Target, the molybdopterin synthase sulfur carrier subunit from Acetobacteraceae: MPRIELEYFAQLGEQAGRRAETRETSETTAAALYEELRAAYGFALPVGQMRVAVNAAFRPWTQSLKEGDHVVFIPPVSGG

Starting antibody Fv: VH: QVQLQQPGAELVKPGASVKLSCKASGYISSVSTSNWVKQRPGQGLEWIGNIYPPKGDTNYNEKFKRKATLTVDTSSSTAYMQLSSLTSDDSAVYYCVRLVVGPEFYFYWGQGTLVTVSA VL: DIVMTQAAPSVSVTPGESVSISCRSSKSSDDEDEVIGLYWFLQRPGQSPQLLIYRASNRASGVPDRFSGSGSGTAFTLRISRVEAEDVGVYYCLQISDGLMTFGAGTKLELK

Co-folded model of the target and the binder:
């Protein structure tokens, strides 16, 4: 199972109770990983309102995950 | 404050190579890439490529694939770009740009190195 | 490969009036990511580029509210109202997609 490095911004960090973690996962895509985390932490944001970055690049939610990938979920920008 | 330090100028001969440096001061998140941008006098900005320092993965603009080689030394917080087989077309300012992931991308620009290729 | 087109190489404006600068992406079929990856920069003479607008419509910290960005899909606009002498320079749009940076050719703003 690949080990994925995760970083959480804004409300995701508050809901997860941590800013970062390393997680072993059987999920093969960024979207599937997010849904696993949603179940674990109760994240409210749907994927459609966010972007994902893998290894510091924006990727489609279908992005395949590999051992050691650094995955970041980018919540929407707060408007004025 | 994060700052990227580049040498101000390099004077090189046609056919030679040059290795440009970009040293970061201050803390920069590992969720970032080191990017290089070319600007010829009076011309626009051209992205050359980037490197993801934790894994060393590179992406190149096809135009520069055989011209530029990107490396990093994470222990010294320094990114490098080697330009090979220099011609007068390579005379330009070269910026290093650190692109950091967050709710927006954060950009840190060096001041640029003026490379002059002169016989 | 993405091409970013700024159709006007220059624009001239009377101080105090408004101007719009256009940018168009060749990536017309995948437009949901175009907004989040679209940035505007000003490069004043002799300086490094300065970020003005991120994610198509959000002003960067310290940027006056007379700068605004708009657009969706493949067409984007930077609007500058009440143009001042300090606004002179070259304006670049930038698309960041899949970690790759693509700049437009730039639009030079000149005062009449």
């Amino acid at each position: 199972m690949p080990r994925i490095e995760l970083e959480y911004f804004a409300q995701l960090g508050e809901q997860a109770g941590r800013r970062a973690e390393t997680r072993e996962t059987s999920e093969t895509t960024a979207a599937a990983l997010y849904e696993e985390l949603r179940a674990a932490y109760g994240f409210a944001l749907p994927v459609g309102q966010m972007r994902v970055a893998v290894n510091a690049a924006f990727r489609p939610w279908t992005q395949s995950l590999k051992e050691g990938d650094h995955v970041v979920f980018i919540p929407p920008v707060s408007g004025g | 404050q994060v700052q990227l330090q580049q040498p101000g100028a390099e004077l090189v001969k046609p056919g030679a190579s040059v290795k440009l440096s970009c040293k970061a001061s201050g803390y920069i998140s590992s969720v970032s890439t080191s990017n290089w941008v070319k600007q010829r006098p009076g011309q626009g900005l051209e992205w050359i490529g980037n490197i993801y320092p934790p894994k060393g993965d590179t992406n190149y603009n096809e135009k520069f694939k055989r011209k530029a080689t990107l490396t990093v030394d994470t222990s010294s917080s320094t990114a490098y770009m080697q330009l090979s087989s220099l011609t007068s077309d390579d005379s330009a300012v070269y910026y290093c740009v650190r692109l950091v992931v967050g709710p927006e991308f954060y950009f840190y620009w060096g001041q640029g190195t003026l490379v002059t290729v002169s016989a | 490969d993405i091409v970013m087109t700024q159709a006007a190489p220059s624009v001239s404006v009377t101080p105090g009036e408004s101007v719009s600068i256009s940018c168009r992406s060749s990536k017309s079929s995948d437009d949901e990511d175009e907004v989040i990856g679209l940035y505007w920069f000003l490069q004043r003479p002799g300086q490094s580029p300065q970020l003005l607008i991120y994610r198509a419509s959000n002003r960067a910290s310290g940027v006056p509210d007379r700068f605004s960005g708009s657009g969706s899909g493949t067409a984007f606009t930077l609007r500058i109202s009440r143009v001042e002498a300090e606004d002179v320079g070259v304006y670049y749009c930038l698309q960041i997609s899949d970690g790759l940076m693509t700049f437009g050719a730039g639009t030079k703003l000149e005062l009449k």

The target site combined strand residues, including Glu5, Arg51, His70 and Ile74, with loops bearing Phe9, Asn55 to Pro60, Asp69 and Val77. All structures were computed, and every binding outcome was judged from those models rather than measured. Numbering is sequential along each chain. Binder residues are marked heavy or light; unmarked residues are the target's.

The first variant put lysine in place of heavy Pro54, which had no lasting contact, and serine in place of heavy Gly102, which grazed Phe9 and Ile74. Once both were in the sequence, predicted affinity was higher, and this became the parent, the base for further swaps. Heavy Lys54 formed a salt bridge with Glu5 and heavy Ser102 rested against Phe9; either could explain the gain.

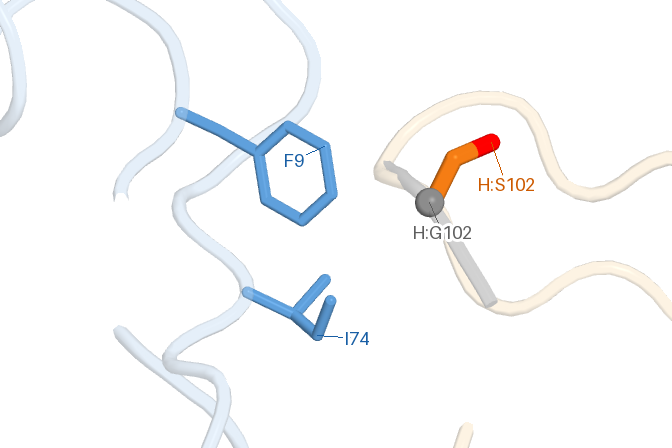
Serine in place of heavy Gly102 beside Phe9 and Ile74, with the old residue gray, the new orange and the target blue. Only one of the repeated predictions is pictured each time, with dashes for its possible hydrogen bonds; the text goes by what most predictions agree on, which may be fewer bonds.

Next came asparagine in place of heavy Tyr52 and valine in place of light Asp33. The tyrosine lay against Asn55 and Ala56 and hydrogen-bonded to His70; the aspartate touched Pro60 and hydrogen-bonded with Arg51 and Trp61. Predicted binding went sharply downward. No reliable pose emerged, perhaps because ring packing and polar bonds were removed together.

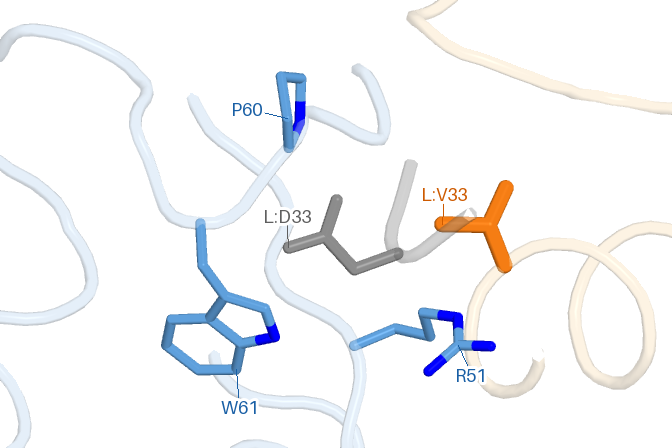
Valine in place of light Asp33, overlaid on the parent's pose near Arg51, Pro60 and Trp61.

Another variant had glycine in place of both heavy Ser102, on Phe9, and light Asp33, on Pro60 and Trp61, plus phenylalanine in place of light Tyr54, which brushed Val77. The swaps seemed to hurt modelled binding badly. The pose was uncertain; the glycines may have loosened both loops.

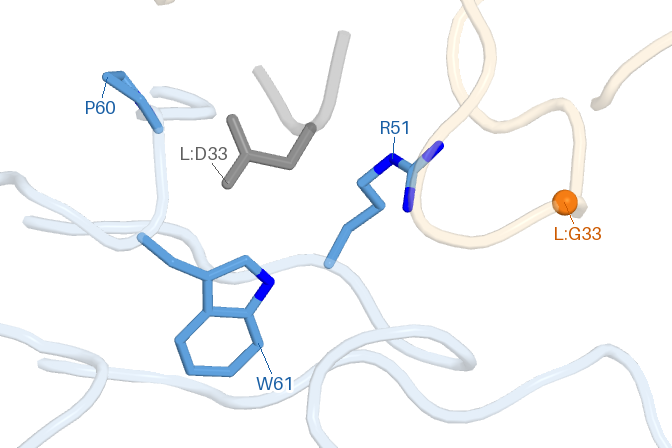
Glycine in place of light Asp33, overlaid on the parent's pose near Arg51, Pro60 and Trp61.

Serine in place of heavy Lys54, the partner of Glu5, accompanied glutamate in place of light Asp33, beside Trp61. When these were introduced, predicted binding weakened greatly, with no dependable pose. Losing the salt bridge or lengthening the acid could have been responsible.

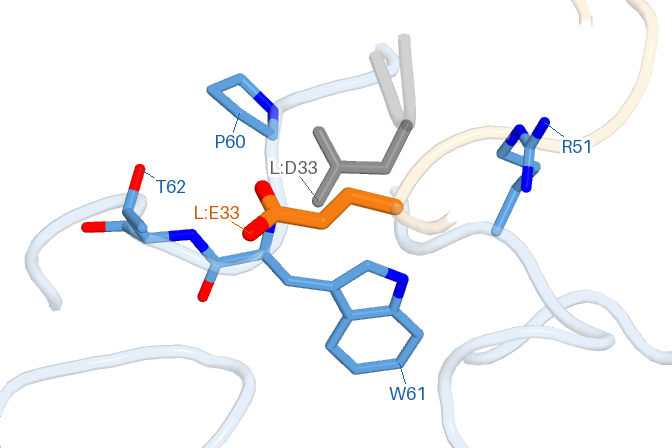
Glutamate in place of light Asp33, overlaid on the parent's pose near Arg51, Pro60 and Trp61.

Asparagine went in place of heavy Val31, which touched Ala56 and Val72, and phenylalanine in place of light Asp98, which paired with Arg59 and bonded to the Phe58 backbone. With these, the binder was predicted to grip better and became the parent. Heavy Asn31 met His70, while light Phe98 covered Phe58, Arg59 and Pro60. That broader packing may have offset the lost salt bridge and light Asp33's lost packing on Pro60 and Trp61.

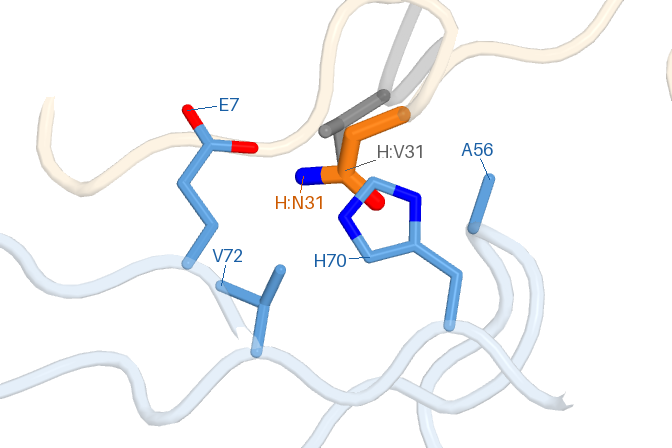
Asparagine in place of heavy Val31, with Ala56, His70 and Val72.

Leucine in place of heavy Ser32, which skimmed Ala56, came with asparagine in place of heavy Lys55, which held Asp69 and the Glu67 backbone. The modelled interaction was weaker than the parent's. Both new side chains made only glancing contact, so the missing salt bridge to Asp69 was the likely cost.

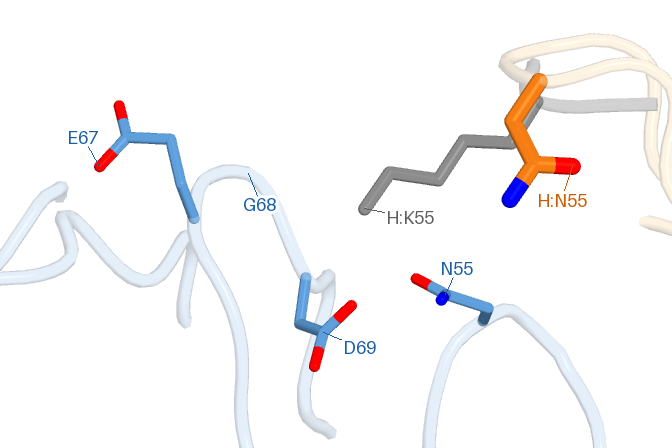
Asparagine in place of heavy Lys55, with the target's Asn55, Glu67 and Asp69.

The next swaps were asparagine in place of heavy Phe105, on Phe58, and leucine in place of light Ile36, on Arg51 and Phe58. Once they were in, computed affinity was lower. Light Leu36 made a backbone hydrogen bond to Arg51, but heavy Asn105 scarcely reached Phe58. Thinner packing there and the loss of the Asp69 salt bridge probably outweighed new contacts at His70 and Ile74.

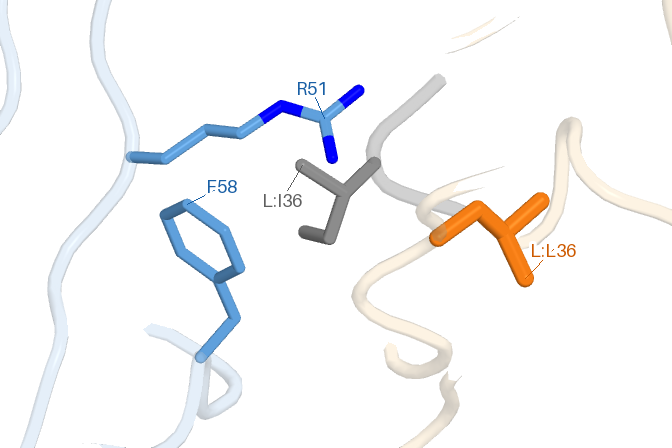
Leucine in place of light Ile36, with Arg51 and Phe58.

In CDR-H1, glutamine went in place of heavy Asn31, against His70, and proline in place of heavy Ser32, near Ala56. Expected binding fell steeply. The binder could not be placed confidently, possibly because proline distorted the loop.

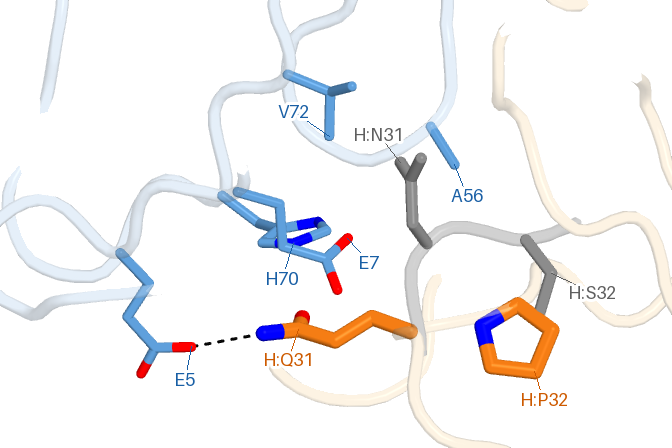
Glutamine and proline in place of heavy Asn31 and heavy Ser32, with Ala56, His70 and Val72.

The same loop took tryptophan in place of heavy Ser30, which grazed His70, and serine in place of heavy Thr33, which sat on Ala56. This pair seemed to hurt predicted binding severely. No trustworthy pose showed why, though added bulk or the missing methyl group might have spoiled the fit.

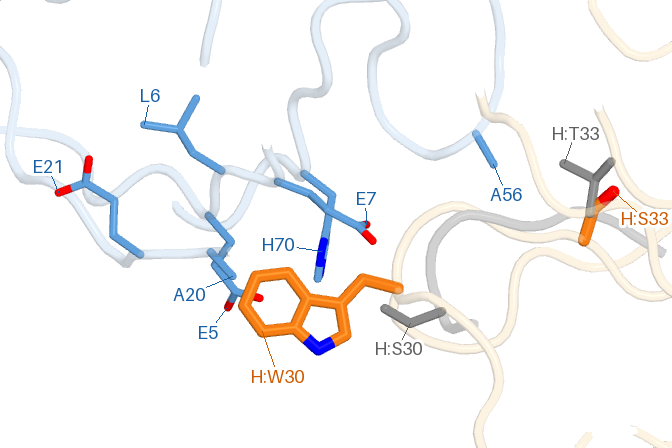
Tryptophan and serine in place of heavy Ser30 and heavy Thr33, with Glu5, Ala56 and His70.

Phenylalanine in place of heavy Tyr52, on Asn55 and Ala56, was paired with lysine in place of light Phe98, on Phe58, Arg59 and Pro60. On their introduction, modelled binding weakened greatly. Heavy Phe52 kept its packing and added His70, whereas light Lys98 hardly touched Arg59, and the Glu5 salt bridge disappeared. Trading a ring for a positive charge beside arginine plausibly contributed.

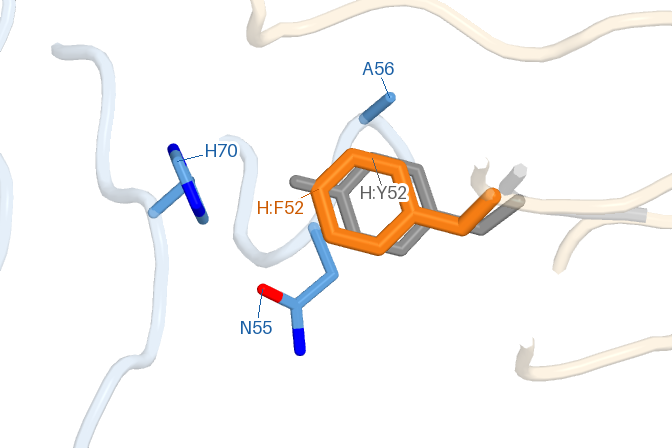
Phenylalanine in place of heavy Tyr52, with Asn55, Ala56 and His70.

One variant put isoleucine in place of heavy Pro103, on Phe9 and Pro75, and aspartate in place of both heavy Phe105, on Phe58, and light Gly37, which had no stable contact. With these, the binder was predicted to grip far better and became the parent. Light Asp37 formed a salt bridge with Arg51, and heavy Ile103 kept the proline's partners. Heavy Asp105 only brushed Phe58, which light Val35 now contacted. The new charge pair was a plausible driver, though it was never isolated.

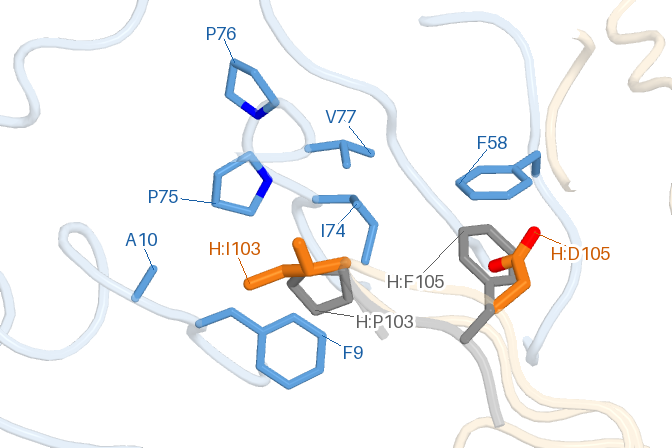
Isoleucine and aspartate in place of heavy Pro103 and heavy Phe105, with Phe9, Phe58 and Pro75.

Phenylalanine in place of heavy Leu99, which lacked steady contact, came with aspartate in place of light Phe98, on Arg59 and Pro60. The computed interaction roughly matched that of the parent, which was retained. Light Asp98 regained its salt bridge to Arg59, suggesting that charge pairing could substitute for ring packing here.

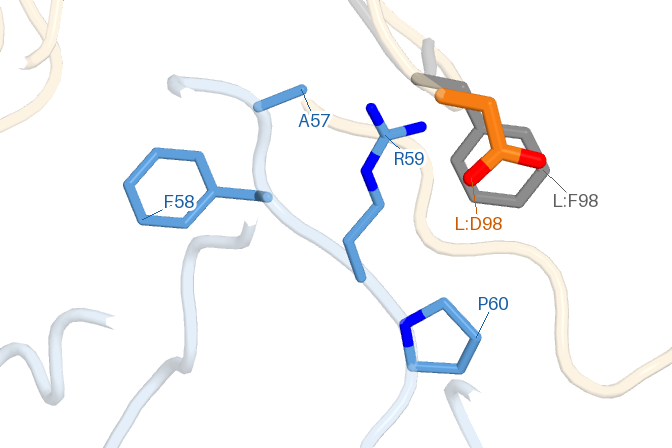
Aspartate in place of light Phe98, with Phe58, Arg59 and Pro60.

Isoleucine went in place of heavy Val101, on Phe58, and phenylalanine in place of light Met101, which had no regular target partner. Predicted affinity was essentially unchanged, and the parent stayed. Heavy Ile101 reached Ala57, Phe58 and Ile74, while light Phe101 found no partner. Contacts lost at Ala56 and Pro75 may have cancelled the extra packing.

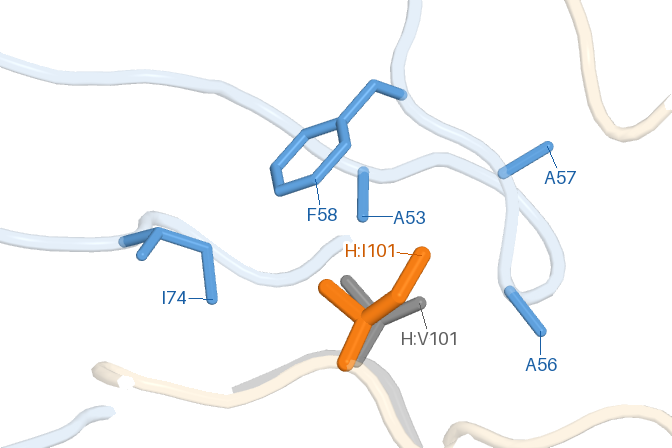
Isoleucine in place of heavy Val101, with Ala57, Phe58 and Ile74.

Glutamate in place of heavy Lys55, which held Asp69 and the Gly68 backbone, accompanied methionine in place of light Gly99, which skimmed Ala57. Modelled binding dropped sharply, leaving no credible pose. Repulsion from Asp69 was a likely cause, although methionine might also have crowded the interface.

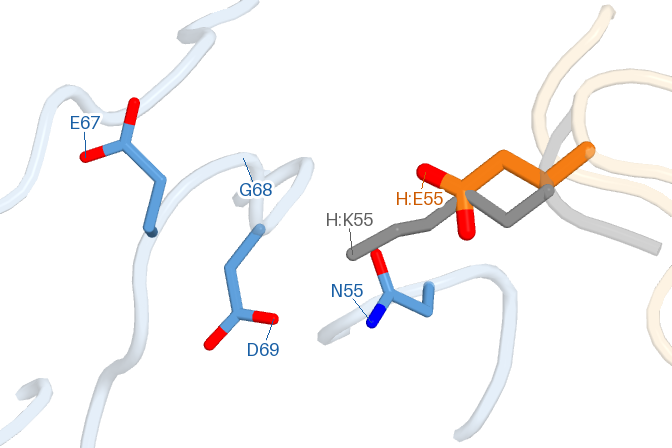
Glutamate in place of heavy Lys55, with Glu67, Gly68 and Asp69.

Phenylalanine in place of heavy Leu99, still without steady contact, was then combined with isoleucine in place of heavy Val101, on Phe58. The pair seemed to help predicted binding and was kept. Heavy Ile101 nestled against Ala53, Ala57, Phe58 and Ile74. Heavy Phe99 stayed off the target but may have shaped CDR-H3; the contacts did not fully explain why these swaps helped together when their earlier pairings had not.

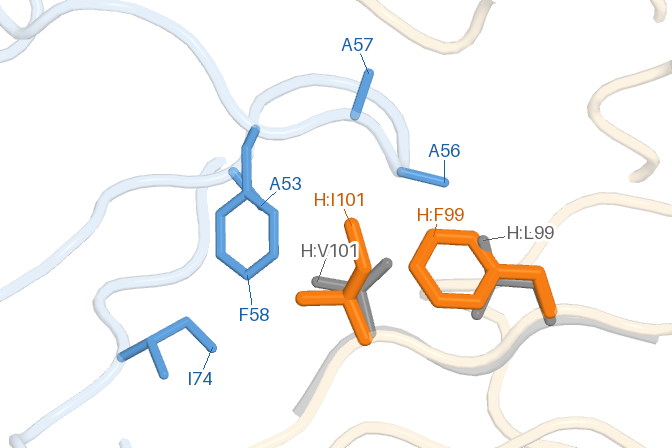
Isoleucine and phenylalanine in place of heavy Val101 and heavy Leu99, with Ala53, Ala57, Phe58 and Ile74.

This variant was the best overall, with a confidently modelled interface and far better predicted binding than the start: VH: QVQLQQPGAELVKPGASVKLSCKASGYISSNSTSNWVKQRPGQGLEWIGNIYPKKGDTNYNEKFKRKATLTVDTSSSTAYMQLSSLTSDDSAVYYCVRFVISIEDYFYWGQGTLVTVSA VL: DIVMTQAAPSVSVTPGESVSISCRSSKSSDDEDEVIDLYWFLQRPGQSPQLLIYRASNRASGVPDRFSGSGSGTAFTLRISRVEAEDVGVYYCLQISFGLMTFGAGTKLELK

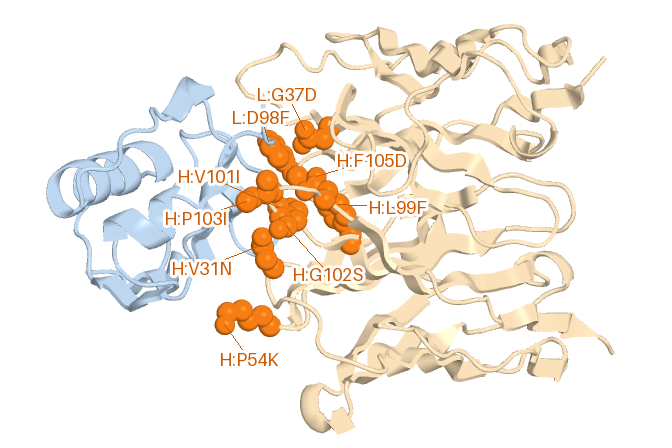
The final complex, with the target pale blue, the binder pale orange and side chains that differ from the start as orange spheres.

Overall, the predictions favored a hydrophobic center edged by complementary charges. That meant isoleucine at heavy 101, alongside heavy Phe99, for the patch around Phe58 and Ile74, and a nonpolar side chain at heavy 103 for Phe9. Around these, they favored lysines at heavy 54 and 55 for Glu5 and Asp69, aspartate at light 37 for Arg51, an aromatic ring at heavy 52 for Asn55 and Ala56, and a ring or an acid at light 98 for Arg59. They disfavored like charges facing Asp69 or Arg59, stripping the packing from Phe58, bulk or proline at heavy 30 to 32, and replacing light Asp33, at least while it held Trp61. Because swaps always came in groups, each preference remains an inference.